Side-chain swaps in an antibody Fv against a sigma factor region 4 protein

The target was the RNA polymerase sigma factor 70 region 4 type 2 domain-containing protein from Paenibacillus larvae.

Target sequence: MEEQIRNDILHQAINQLKPKYRQIIIEFYFQEKPYKEIAQRLGLSQQALAQTLFRARKKLLHYFSKKWGRQTP

Starting Fv, numbered sequentially along each chain: VH: EVQLVQSGGGLVQPGRSLRLSCTASGFTSSSSYVSWVRQAPGKGLEWVGFIRNKANGYTTEYAASVKGRFTISRDDSKSIAYLQMNSLKTEDTAVYYCTRLTDFGSYWGQGTLVTVSS VL: DVVMTQSPLSLPVTPGEPASISCRSSQSLVRRIFSLRYDWYLQKPGQSPQLLIYLAVVRFSGVPDRFSGSGSGTDFTLKISRVEAEDVGVYYCMQGFEEPPWTFGPGTKVDIK

Predicted starting complex, target first:
Amino acid sequence: MEEQIRNDILHQAINQLKPKYRQIIIEFYFQEKPYKEIAQRLGLSQQALAQTLFRARKKLLHYFSKKWGRQTP
Amino acid sequence: EVQLVQSGGGLVQPGRSLRLSCTASGFTSSSSYVSWVRQAPGKGLEWVGFIRNKANGYTTEYAASVKGRFTISRDDSKSIAYLQMNSLKTEDTAVYYCTRLTDFGSYWGQGTLVTVSS
Amino acid sequence: DVVMTQSPLSLPVTPGEPASISCRSSQSLVRRIFSLRYDWYLQKPGQSPQLLIYLAVVRFSGVPDRFSGSGSGTDFTLKISRVEAEDVGVYYCMQGFEEPPWTFGPGTKVDIK
């Protein structure tokens, strides 16, 4: 029950991301693609992808925390 | 050149207090978190706690094993952080490292030995 | 709670040969996303830990290019293309940053055979 609610809020927060950030999050965490594969598709170095993913995750944490309320990470 | 220089430590009896200090030079950033990590003799690394940066309200978090006994503070004007250790136990015996994490790196102090023994 | 495992725990090496160390986390999906940092550290004998790789794949300043990181999902790997005598020590993976606690793997001791 609590895990289901947390997952629902996570998906809502993902849907608030810009499409590029959302796609990278989905590819790396849900589809489990390695950095190298995603970087090649986007024409980025792995370093640039890692930094982009870091920014996407920070934005996602912001959205998730607002929706979650009392249990902000 | 970034350096974290630690001071404090020593031998103390159970139930006593110590305060460790960690001073940064060559790099001063209020955006870093300051974390304390300890290593018991012959063991691995164990996170103790951290204090968040100014943008995140200087809030603190602690490992369950030290919560209520240890307090982390920082003074960004002096680039210094503190670990106040109260009610020390023998299982707190370790080398204590301060570390500052930034978005794209981390820096570690030289370590300070704390020995808690009768 | 997050559990980080490493394989192998002991790695005897011959200088000039490659080495590989694996790290795996037991994190929930939410925790994996919000830890923000996945680091590799080397602790040489008698020294404090030093950062080698952050964000799973990015070499820290001054780290030789024989060190590389890779990863997907919950699995992360550190590779040394040609081990040198100065590379001996204990290697730790770590996850954390915003989401406490920070969790270290148990360490992999790399030593010359």

All structures and outcomes here were computed, and none came from a measurement.

The first variant was light-chain F34W, in CDR-L1, where Phe34 sat against the target's Leu10, Leu60, Leu61 and Phe64. The predicted effect was negative, so the starting Fv remained the working design. The variant could not be placed on the target reliably. Tryptophan is still aromatic, but its larger ring system may have been too much for this hydrophobic patch.

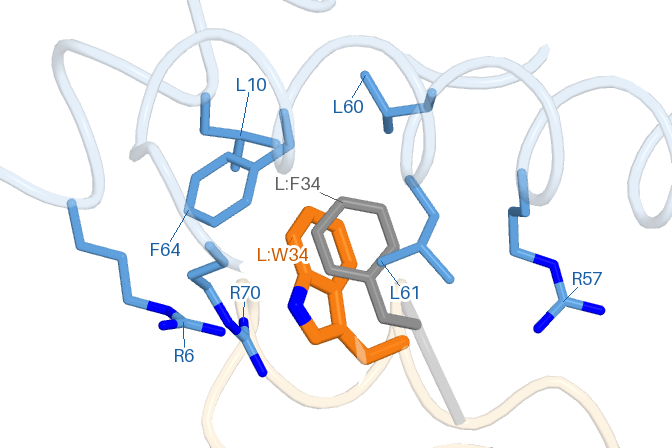
Light-chain F34W, with the old side chain in gray, the new one in orange and target residues including Leu10, Leu60, Leu61 and Phe64 in blue. In every panel, a dashed line is a polar contact in that particular model; the text goes by what most predictions agree on, which may be fewer bonds.

Next came heavy-chain R52W with light-chain R32V+V57N+E99L. Light-chain Arg32 had touched target Tyr29, and light-chain Val57 had touched target Tyr35 and Gln46, while the other two had no stable partner. This set was expected to hurt badly, and it gave no trustworthy complex. A polar asparagine might have packed less well than valine, but the blame could not be divided among the swaps.

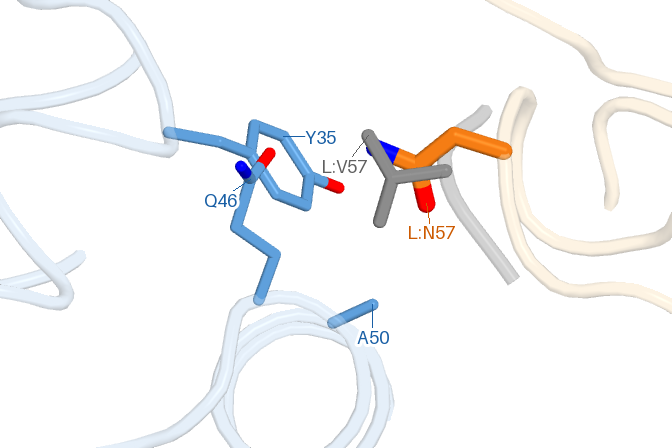
Light-chain V57N beside target Tyr35, Gln46 and Ala50.

Light-chain V30E+I33V+R37Q+E98I replaced Val30, which lay against target Arg6, and Ile33, which met target Leu10, Tyr29 and Arg57. Light-chain Glu98 had touched target Leu61, and light-chain Arg37 had no regular contact. The variant was expected to be a much weaker binder, and its position was uncertain. Shortening the isoleucine and adding a charge nearby could both have cost nonpolar packing.

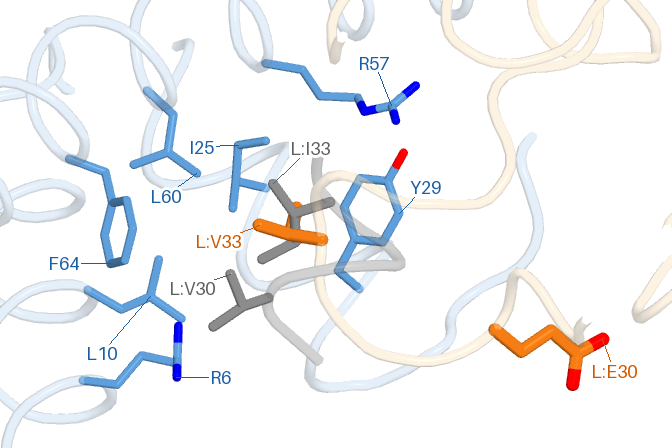
Light-chain I33V+V30E with target Arg6, Leu10, Tyr29 and Arg57.

Heavy-chain R52N with light-chain I33W+Y38S+E98D changed the same isoleucine and glutamate, plus two residues without lasting target contacts. The predicted effect was strongly negative. No dependable structure emerged, so crowding by the tryptophan around target Tyr29 and Arg57 was only one possible cause.

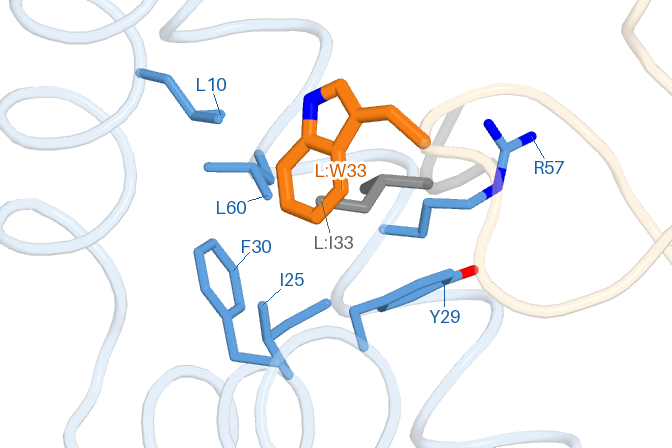
Light-chain I33W among target Leu10, Tyr29, Phe30 and Arg57.

Another variant paired heavy-chain F104P with light-chain V30L+E98Y+E99D. Heavy-chain Phe104, in CDR-H3, had rested on target Gln51, and light-chain Val30 and Glu98 on target Arg6 and Leu61, respectively. Together the swaps were expected to hurt a great deal, and the new contacts could not be resolved. Proline removes the ring and restricts the backbone, which may have contributed.

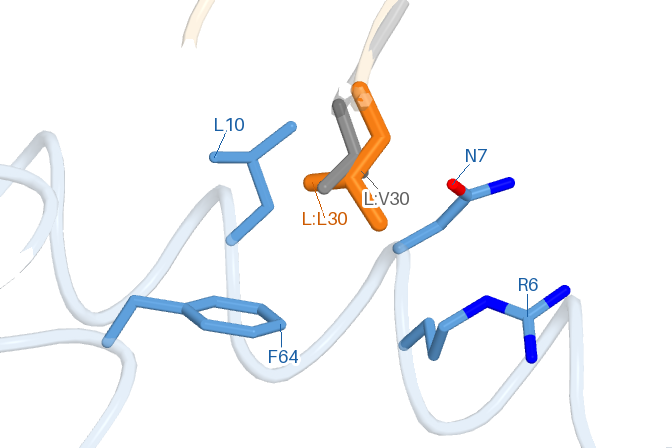
Light-chain V30L near target Arg6, Asn7, Leu10 and Phe64.

Light-chain V58Y altered a CDR-L2 valine that leaned on target Gln47. A weaker binder was expected, with no well-defined binding position. Tyrosine may have been too bulky this close to the target helix.

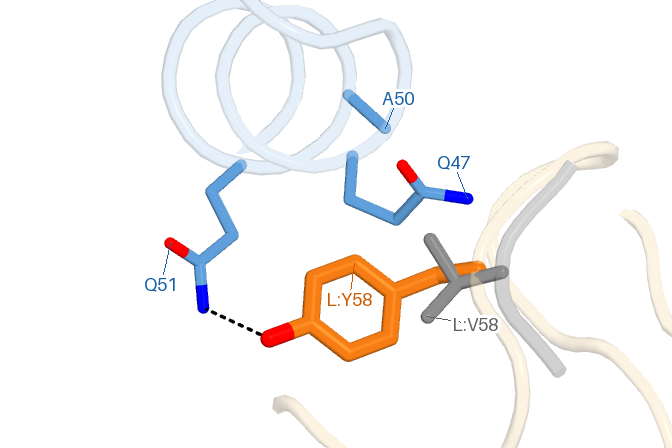
Light-chain V58Y facing target Gln47, Ala50 and Gln51.

In the same loop, light-chain A56E replaced an alanine that touched target Tyr35. The predicted effect was positive, and the swap entered the working design. The glutamate kept the packing and added a hydrogen bond to that tyrosine. This probably explained the gain, since glutamate's methylene groups can lie against a ring while its carboxylate accepts a hydrogen bond.

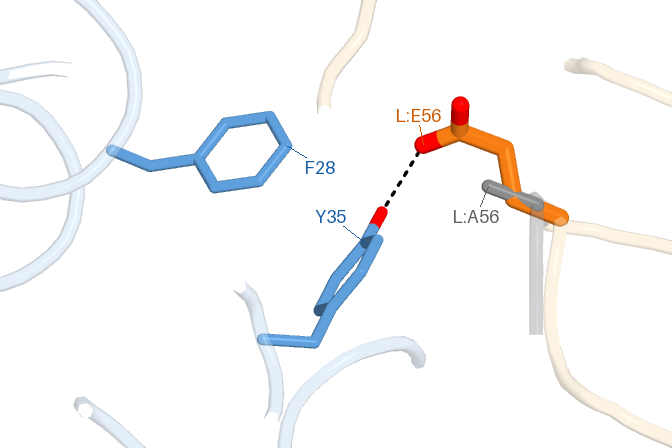
Light-chain A56E with target Phe28 and Tyr35.

Light-chain F34V returned to the phenylalanine that spanned target Leu10, Leu60, Leu61 and Phe64. Compared with the new working design, it was expected to be a far weaker binder. Valine reached only target Leu61, leaving the rest of the patch without its partner. Taken with the tryptophan result, this suggested that the site needed a particular size and shape as well as hydrophobicity.

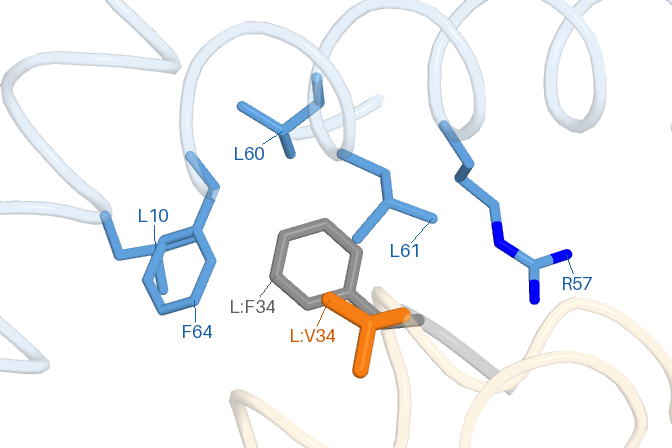
Light-chain F34V against target Leu10, Leu60, Leu61 and Phe64.

Light-chain E99Q neutralized a CDR-L3 glutamate that had no consistent contact with the target. It was expected to help and was carried forward alongside A56E. The glutamine only grazed target Leu61, and a backbone hydrogen bond from light-chain Ser35 to target Arg57 disappeared. Removing the charge may have mattered, but the contacts did not explain the improvement.

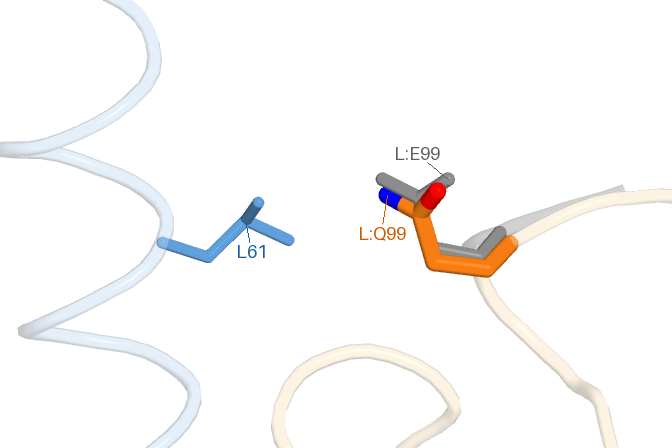
Light-chain E99Q near target Leu61.

Light-chain L29Y changed a CDR-L1 leucine that nestled against target Tyr29 and Phe30. Here the predicted effect was negative. The new tyrosine merely brushed target Tyr29 and lost Phe30, although light-chain Ser35 regained its backbone hydrogen bond to target Arg57. Leucine apparently fitted the aromatic pair better, and the recovered bond did not seem to compensate.

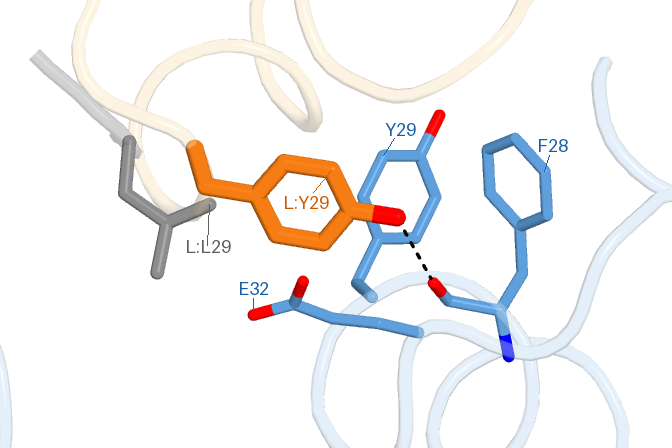
Light-chain L29Y with target Phe28, Tyr29 and Glu32, the old binder overlaid on the new pose.

Light-chain Y54F removed the hydroxyl from a framework tyrosine that made only glancing contact with target Gln51. This swap was expected to hurt severely, and the Fv no longer had a reliable placement. So faint a contact did not account for the loss. The hydroxyl may have supported neighboring loops, though that was a guess.

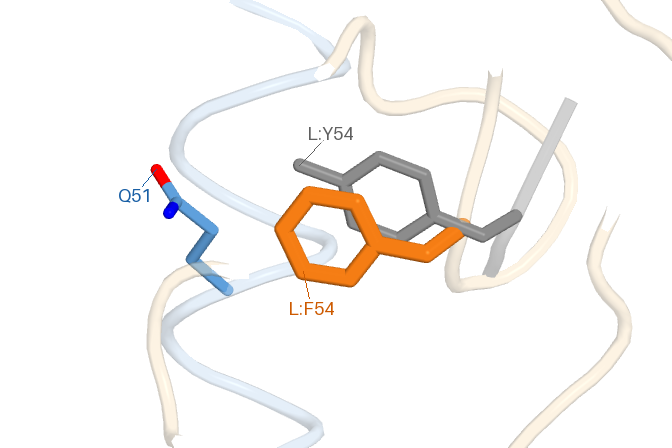
Light-chain Y54F next to target Gln51.

Heavy-chain D103L was combined with light-chain R32Y+F34Q+V57L. Heavy-chain Asp103 had packed against target Phe54 and formed a salt bridge with target Lys58. On the light chain, Arg32 had skimmed target Tyr29 and Arg57, Phe34 had covered the hydrophobic patch, and Val57 had met target Tyr35 and Gln46. The result was expected to be a much weaker binder, with no credible bound structure. Losing the acid and putting an amide into the patch were both plausible causes.

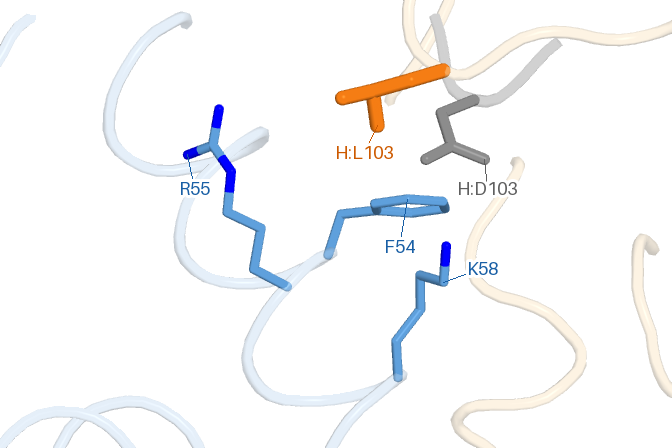
Heavy-chain D103L with target Phe54, Arg55 and Lys58, the variant overlaid on the earlier design's pose.

Heavy-chain F104Y came with light-chain R32K+F34Y+L36F. Heavy-chain Phe104 by then touched target Gln51 and Phe54, and light-chain Arg32 and Phe34 had the contacts just described. Light-chain Leu36 lay against target Phe54, Arg57 and Lys58, with a backbone hydrogen bond to that arginine. The predicted effect was heavily negative, and the binding geometry was unclear. Each swap looked conservative, but several added bulk where space may already have been tight.

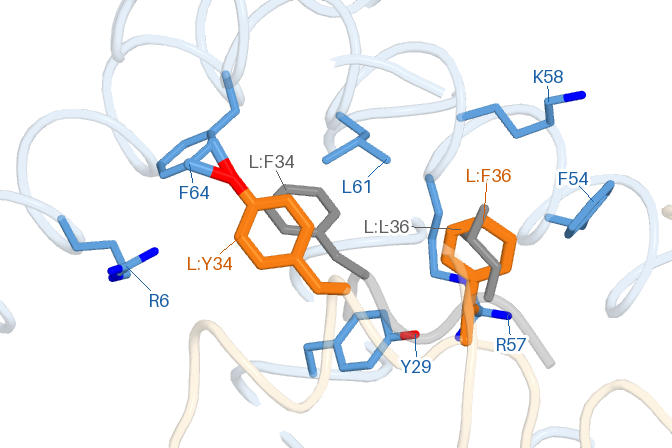
Light-chain F34Y+L36F with target Phe54, Arg57, Lys58, Leu61 and Phe64.

Heavy-chain F104N with light-chain V30I+I33E+Y38G again replaced the ring on target Gln51 and Phe54. Light-chain Val30 had touched target Arg6, light-chain Ile33 had met target Leu10, Tyr29 and Arg57, and light-chain Tyr38 had just reached that last arginine. The combination was expected to hurt greatly and left no interpretable interface. Removing two rings and placing a charge at a nonpolar packing position could each have played a part.

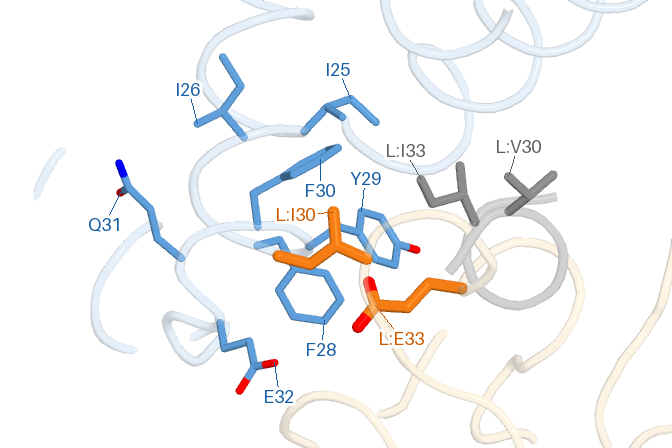
Light-chain I33E+V30I with target Phe28, Tyr29 and Phe30, the variant overlaid on the earlier design's pose.

Heavy-chain F104P+G105I was tried with light-chain V30L+E98Y. The phenylalanine had contacted target Gln51 and Phe54, the valine target Arg6 and the glutamate target Leu61, while the glycine had no steady partner. A far weaker binder was expected. Neither new heavy-chain residue engaged the target, although light-chain Leu30 reached target Arg6, Leu10 and Phe64, and light-chain Tyr98 grazed target Phe54.

Elsewhere, light-chain Arg32 gained a salt bridge with target Glu32, and light-chain Phe76 met target Phe28. Light-chain Ile33 lost its packing against target Arg57, as did light-chain Leu55 against target Ala50. Such scattered changes suggested that the Fv had shifted, with the new contacts worth less than those it gave up.

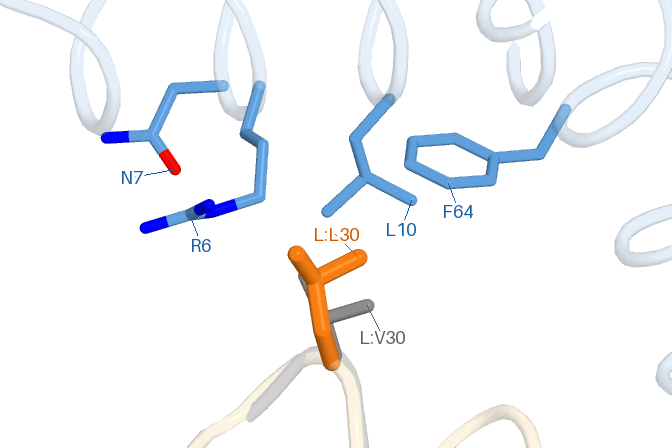
Light-chain V30L alongside target Arg6, Asn7, Leu10 and Phe64.

Heavy-chain T102D+G105S with light-chain V30I+E98Y changed two CDR-H3 residues that had no stable contacts, along with the valine on target Arg6 and the glutamate on target Leu61. This variant was expected to be a stronger binder and became the working design. Light-chain Ile30 kept target Arg6 and added Leu10, while the other three new residues made no lasting contact. In CDR-H2, heavy-chain Arg52 now packed against and hydrogen-bonded to target Gln71, and heavy-chain Asn56 made a backbone hydrogen bond to the same residue.

The extra nonpolar contact and an indirect adjustment of the heavy-chain loops could both have helped. No swap could be credited alone, and both light-chain swaps had also appeared in combinations that were expected to hurt.

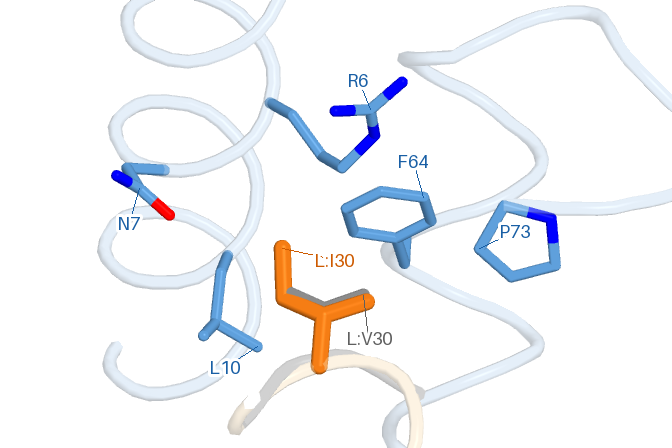
Light-chain V30I with target Arg6, Leu10, Phe64 and Pro73.

Heavy-chain D103F replaced the aspartate that lay against target Phe54 and paired with target Lys58. Its predicted effect was strongly negative, and the complex could not be modelled with confidence. Phenylalanine cannot form the salt bridge, which was the likeliest reason, although its bulk may also have mattered. The earlier combination containing heavy-chain D103L fitted that reading.

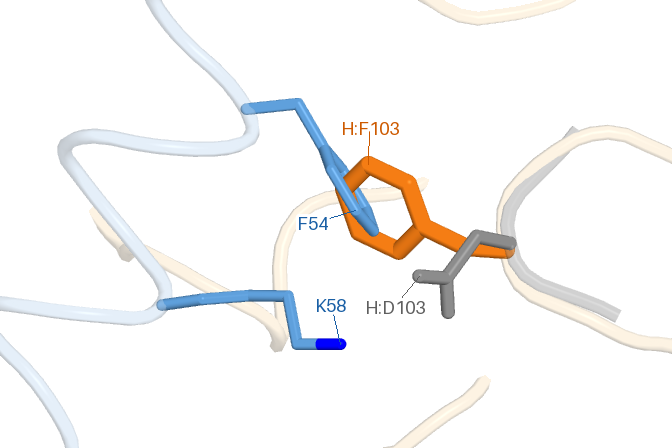
Heavy-chain D103F with target Phe54 and Lys58, the variant overlaid on the earlier design's pose.

The best design overall carried heavy-chain T102D+G105S and light-chain V30I+A56E+E98Y+E99Q. It was expected to be a much stronger binder than the starting Fv, and its interface was predicted with confidence.

Final Fv: VH: EVQLVQSGGGLVQPGRSLRLSCTASGFTSSSSYVSWVRQAPGKGLEWVGFIRNKANGYTTEYAASVKGRFTISRDDSKSIAYLQMNSLKTEDTAVYYCTRLDDFSSYWGQGTLVTVSS VL: DVVMTQSPLSLPVTPGEPASISCRSSQSLIRRIFSLRYDWYLQKPGQSPQLLIYLEVVRFSGVPDRFSGSGSGTDFTLKISRVEAEDVGVYYCMQGFYQPPWTFGPGTKVDIK

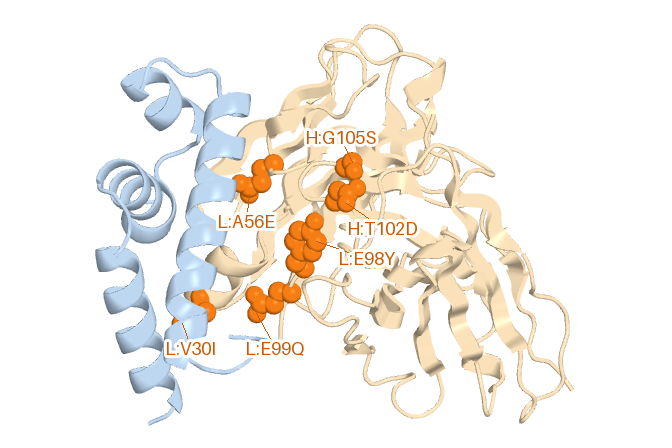
The whole final complex, with the target in pale blue, the binder in pale orange and side chains that differ from the start as orange spheres.

Against this target, the predictions favored a closely fitted, hydrophobic CDR-L1. That meant light-chain Phe34 on target Leu10, Leu60, Leu61 and Phe64, and light-chain Leu29 on target Tyr29 and Phe30. Aliphatic residues at light-chain positions 30, 33 and 36 completed the surface, though these were only tested in combinations. In CDR-L2, the predictions preferred light-chain Glu56 hydrogen-bonding to target Tyr35, with Leu55, Val57 and a compact Val58 supplying the loop's packing. They also favored tyrosine at light-chain position 54 and neutral glutamine at 99, for reasons the contacts left open.

On the heavy chain, the favored design kept the acid at Asp103 for target Lys58, the ring of Phe104 for target Gln51 and Phe54, and polar CDR-H2 residues around target Gln71. The predictions argued against resizing light-chain Phe34, putting tyrosine at light-chain positions 29 or 58, or trading the salt bridge for a hydrophobic side chain. The clearest predicted gain to learn from kept an existing contact and added a hydrogen bond to it.